# Mutating a minibinder against D-aminoacyl-tRNA deacylase

The target is D-aminoacyl-tRNA deacylase from *Ruegeria pomeroyi*.

Target sequence: MRALIQRVSHASVTVDGVVVGQTGPGLLVLVCAMAGDGEAQADQLAAKIARLRIFKDEAGKMNRSVLDIGGAALVVSQFTLAADTRSGNRPGFSSAAPPAEGERIYEYFAAQLAAQGVPVETGRFGADMKVELLNDGPVTIWMDI

Starting binder: GTVPIPLLFRWKGKNRTVTLDVEMPEGVDPKDKVIVPDGEPDYDEETDTAKVKVFLVDEDEVLDVLNEYS

Every gain, loss or lack of change described here is a computational estimate, and the structures too are computed rather than measured.

## The binder's strands

The first candidate changes the binder's proline 4 to arginine and proline 37 to leucine. It is predicted to bind far more tightly than the start and becomes the reference, the design on which new candidates are built and against which they are judged.

In the third strand, Leu37 rests on target Thr140 as proline did, but adds a hydrogen bond between their backbones. Binder Gly39 gains a similar bond with target Pro138. Proline has no backbone NH to donate, so replacing it plausibly lets the strands pair further. Arg4, in the first strand, only grazes target Ala83, where proline packed. This candidate alone cannot separate the two effects.

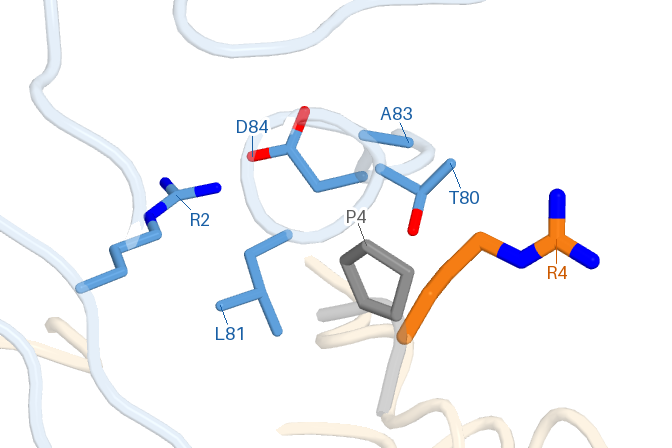
Proline 4 to arginine, with the old side chain gray, the new one orange, and target residues including Ala83 and Asp84 blue. Throughout, dashed lines are the polar contacts of just the one model drawn; the text counts only contacts that most of the models share.

Changing threonine 2 to valine and lysine 53 to leucine leaves predicted binding about the same, and the reference stays. Position 2 still only skims the target's Asp84 and Thr85, and position 53 has no lasting contact in either form. A new backbone bond from binder Gly1 to target Ser87 brings no evident benefit.

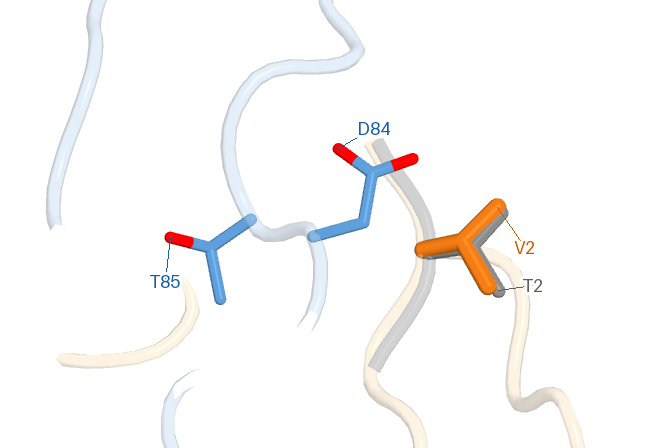
Threonine 2 to valine, beside target Asp84 and Thr85.

With glycine 1 mutated to threonine and leucine 7 to asparagine, the candidate scores far below the reference. Position 1 makes no steady contact either way. Leu7 lay against target Thr140, whereas polar Asn7 hardly reaches it, and the binder's Gly39 backbone bond disappears. Lost nonpolar packing at position 7 is the likelier cause.

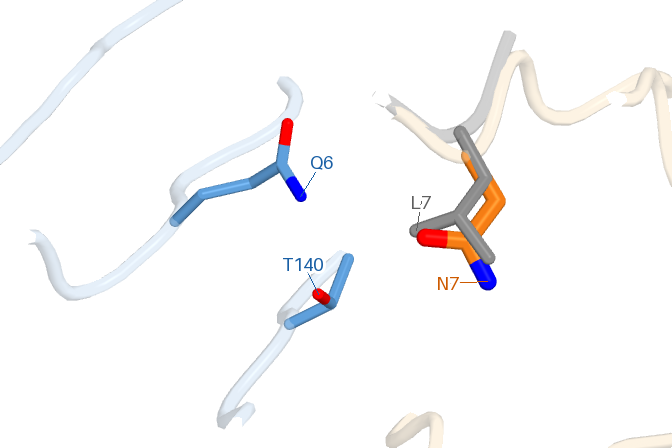
Leucine 7 to asparagine, with target Gln6 and Thr140.

Next, arginine 10 goes to leucine and asparagine 15 to tryptophan, and predicted binding is far weaker. In the reference, Arg10 brushes the target around Leu133, while Asn15 sits against target Glu132 and hydrogen-bonds to the Leu133 backbone. Bulky tryptophan might disrupt that arrangement, but the candidate cannot be placed reliably, so its contacts offer no explanation.

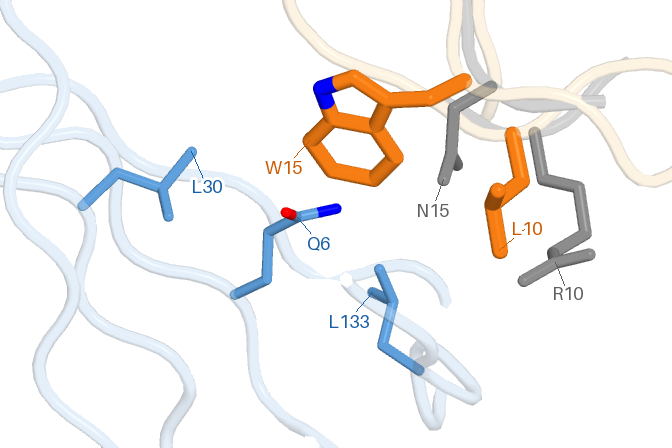
Arginine 10 to leucine and asparagine 15 to tryptophan near target Gln6, Leu30 and Leu133, with the old binder overlaid on the new pose.

Isoleucine 5 to leucine, on its own, scores level with the reference and is not kept. Both isomers nestle against target Leu4 and Trp142, which suggests that this hydrophobic patch tolerates either branching pattern.

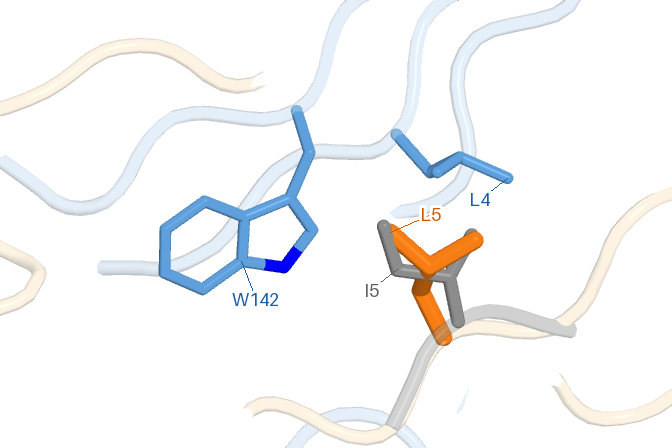
Isoleucine 5 to leucine, with target Leu4 and Trp142.

Mutating valine 36 to methionine and glutamate 40 to valine greatly reduces predicted binding. Val36 packed against target Ile141, which Met36 scarcely meets, and the binder's Gly39 bond is lost again. Val40 still touches target Pro138, as glutamate did. A short, branched valine may suit the paired strand better than flexible methionine, although removing the charge at position 40 could also matter.

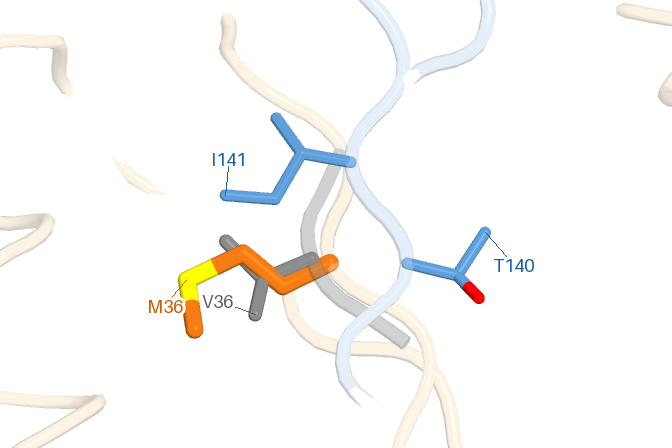
Valine 36 to methionine, beside target Thr140 and Ile141.

## The patch around target Val131 and Leu133

A candidate combining threonine 2 to valine with leucine 8 to proline is predicted to bind more weakly. Position 2 remains marginal. Pro8 keeps the backbone hydrogen bond to target Gln6, but its packing shifts from target Val131 and Leu133 to Gln6 and Leu30, and the binder's Gly39 bond goes. Since Val2 was tolerated earlier, suspicion falls on proline in this setting.

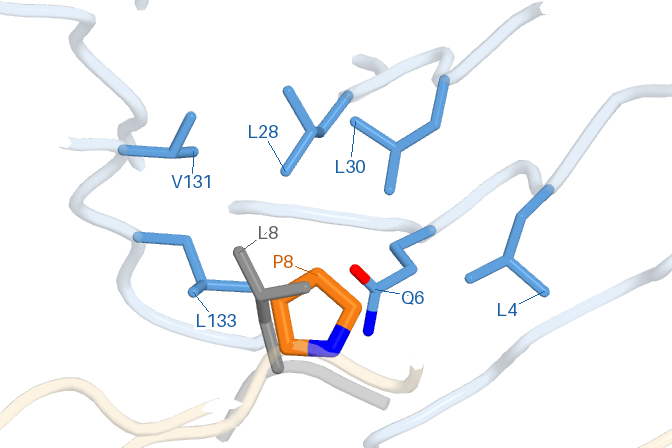
Leucine 8 to proline, among target residues including Gln6, Leu30, Val131 and Leu133.

Leucine 8 to methionine slightly improves predicted binding and is carried into the reference. Met8 preserves the bond to target Gln6 and the contacts with Val131 and Leu133, while also reaching target Leu30. Its longer, flexible side chain probably fills this nonpolar patch a little more fully.

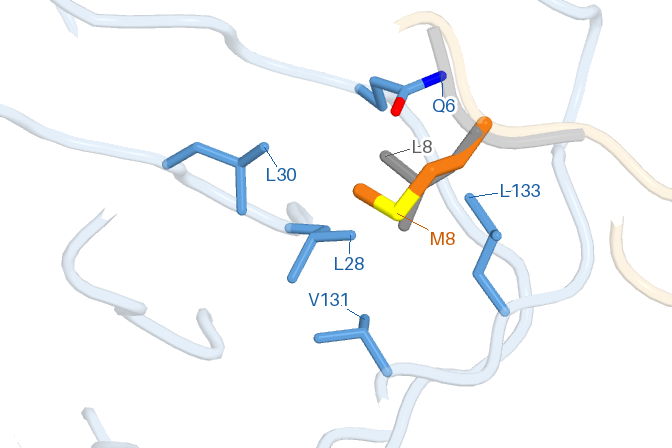
Leucine 8 to methionine, with target Gln6, Leu28, Leu30, Val131 and Leu133.

## The binder's helix and strand contacts

Changing leucine 37 to isoleucine and leucine 63 to glutamine gives a candidate that scores slightly above the reference and replaces it. Position 37 meets target Thr140 just as before. On the helix, Gln63 retains leucine's packing against target Arg53 and Met62, and adds hydrogen bonds to the target's Met62 backbone and Asn63. An amide seems well suited to the polar groups of this loop.

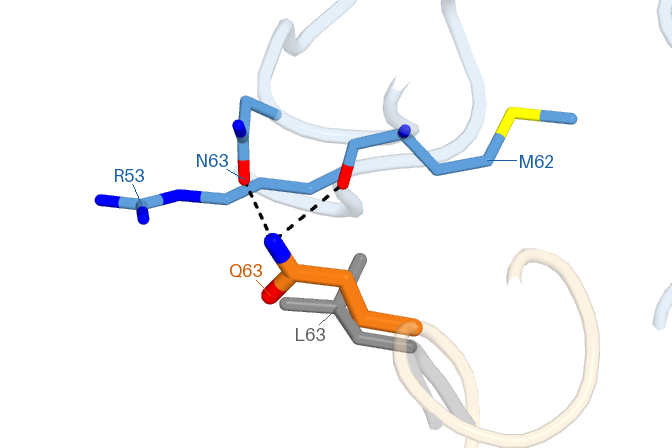
Leucine 63 to glutamine, facing target Arg53, Met62 and Asn63.

When isoleucine 5 goes to threonine and asparagine 67 to leucine, predicted binding is much weaker. Threonine offers less nonpolar surface to target Leu4 and Trp142, and leucine's side chain cannot reproduce the hydrogen bond from Asn67 to the target's Met62 backbone. Either could be costly, but the modelled placement is too uncertain to show what happens.

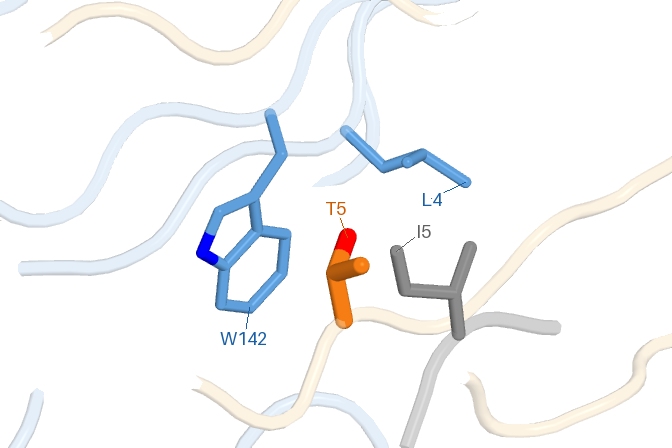
Isoleucine 5 to threonine, with target Leu4 and Trp142.

Threonine 2 to tyrosine, together with glutamate 59 to tryptophan, leaves predicted binding essentially unchanged, and neither is kept. Tyr2 stays at the fringe. Trp59 gives up glutamate's salt bridge to target Lys48 while spreading its packing to target Leu52 and Met143. The added nonpolar contact may offset the lost charge pair.

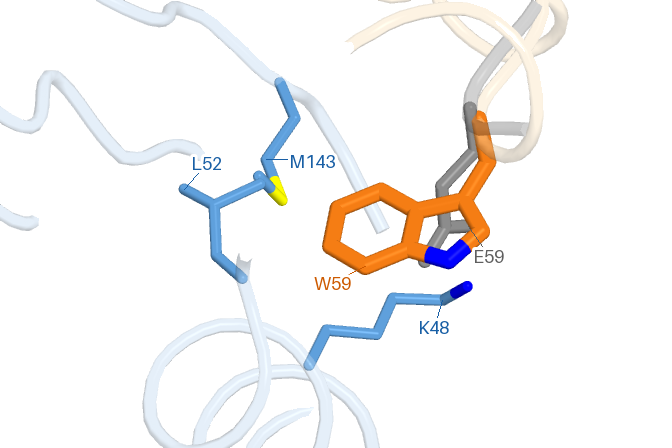
Glutamate 59 to tryptophan, near target Lys48, Leu52 and Met143.

## Along target Pro138 to Thr140

Returning isoleucine 37 to leucine makes no appreciable difference to predicted binding, so the reference keeps Ile37. Both residues pack and pair backbones with target Thr140. Their equivalence points to Gln63 as the source of the earlier slight gain.

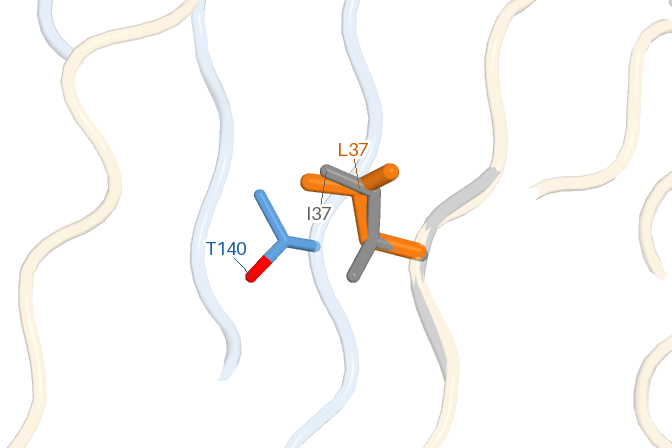
Isoleucine 37 to leucine, beside target Thr140.

The same mutation, isoleucine 37 to leucine, now comes with aspartate 38 to leucine. Predicted binding is stronger, and both enter the reference. Position 37 keeps its contacts, while Leu38 settles against target Val139, which Asp38 only grazed. Because the change at 37 was neutral alone, the gain is attributable to Leu38, probably because a hydrocarbon suits a neighbouring valine better than a carboxylate does.

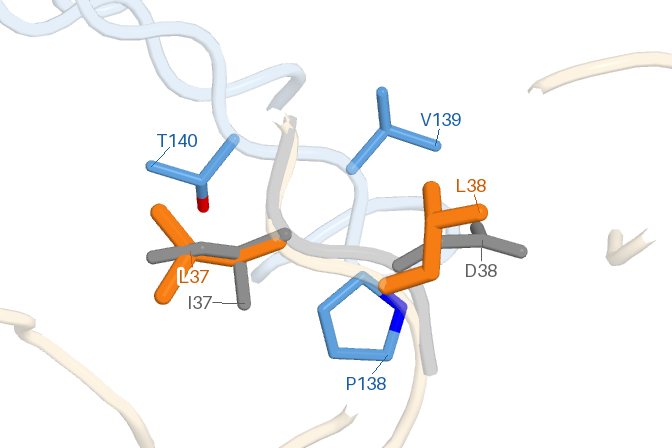
Isoleucine 37 to leucine and aspartate 38 to leucine, along target Pro138, Val139 and Thr140.

## Loop contacts, the helix and the first strand

Reverting arginine 4 to proline scores about the same as the reference, which retains Arg4. In this background, both residues lie against target Ala83. Arginine thus appears dispensable, supporting the idea that the first candidate's large gain came from replacing the binder's Pro37.

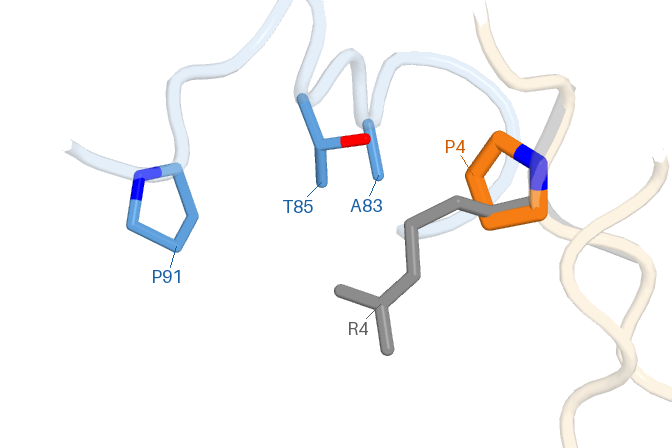
Arginine 4 to proline, with target Ala83, Thr85 and Pro91.

With lysine 31 changed to asparagine and asparagine 67 to tyrosine, the binder is predicted to bind far more weakly. Shorter Asn31 nearly loses touch with target Asp144. Tyr67 hydrogen-bonds to target Lys61 but abandons both the packing and the backbone bond at target Met62. Both candidates lacking Asn67 fare badly, which suggests that its small amide matters, though each carries a second mutation.

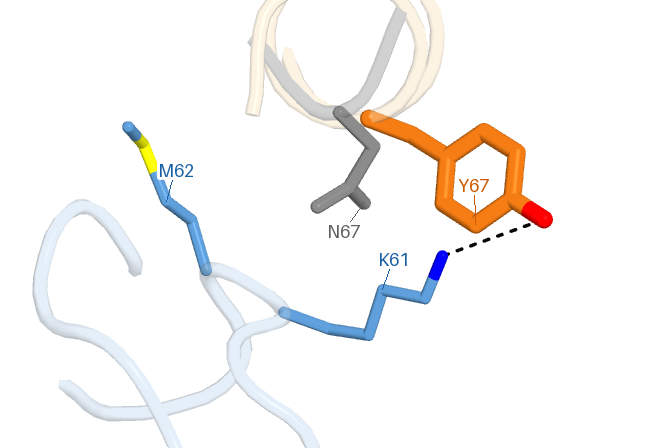
Asparagine 67 to tyrosine, beside target Lys61 and Met62.

Mutating methionine 8 to proline and proline 30 to alanine leaves predicted binding roughly unchanged, and the reference stands. Ala30 still leans on target Trp142. Pro8 loses target Val131 but holds Gln6, Leu30 and, unlike the earlier Pro8, Leu133. That retained contact may explain the milder result, although the surrounding binder sequence also differs.

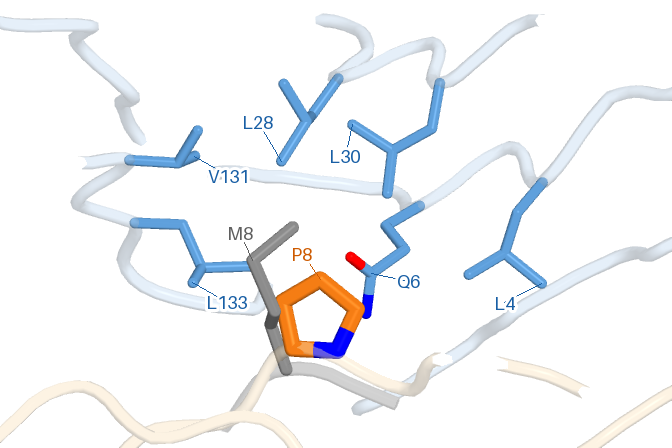
Methionine 8 to proline, among target residues including Gln6, Leu30, Val131 and Leu133.

Proline 6 to valine, paired with glutamate 59 to aspartate, reduces predicted binding. Pro6 fitted against target Leu4 and Leu81, whereas Val6 makes only glancing contacts. Asp59 keeps the salt bridge to target Lys48 but no longer packs against it, and binder Gln63 loses its bond to the target's Met62 backbone. Looser packing at either mutated site could be responsible.

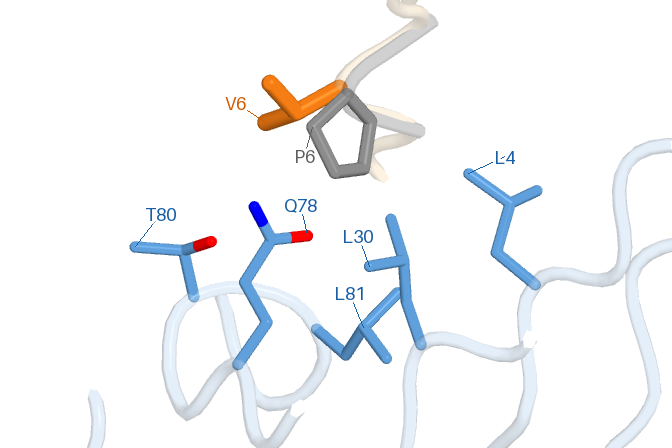
Proline 6 to valine, near target residues including Leu4, Gln78, Thr80 and Leu81.

## The whole interface

The best design overall is the reference carrying Arg4, Met8, Leu37, Leu38 and Gln63. It is predicted to bind far more tightly than the start, and its interface is modelled with confidence.

Final binder: GTVRIPLMFRWKGKNRTVTLDVEMPEGVDPKDKVIVLLGEPDYDEETDTAKVKVFLVDEDEVQDVLNEYS

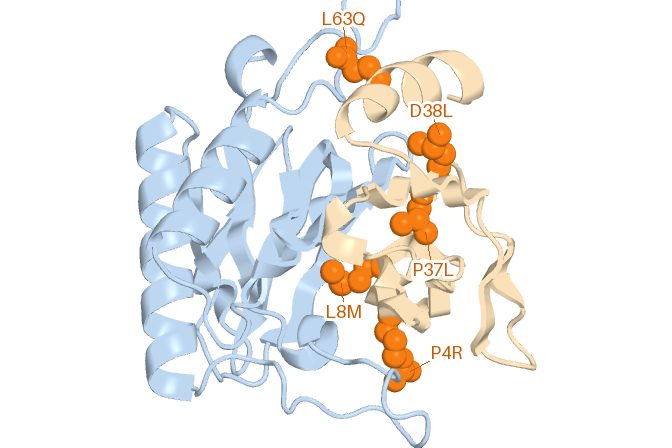
The final complex, with the target pale blue, the binder pale orange and the side chains that differ from the start as orange spheres.

The predictions favor a binder whose residues 35 to 39 pair backbones with the target's Pro138 to Trp142. Nonpolar side chains suit this stretch: Ile35, Val36, leucine or isoleucine rather than proline at 37, and leucine rather than aspartate at 38.

On the binder's first strand, they favor isoleucine or leucine at 5, retention of Pro6 and Leu7, and a hydrophobic residue at 8 that reaches target Leu133, with methionine slightly ahead of leucine. Amides appear to suit binder positions 15, 63 and 67, where they hydrogen-bond to the target's backbone. Positions 2 and 4 tolerate the alternatives tried, and 59 accepts glutamate or tryptophan.

The predictions argue against polar replacements at 5 and 7, methionine at 36, and larger hydrophobic residues in place of Asn15 or Asn67. Each of these cautions is an inference from paired mutations.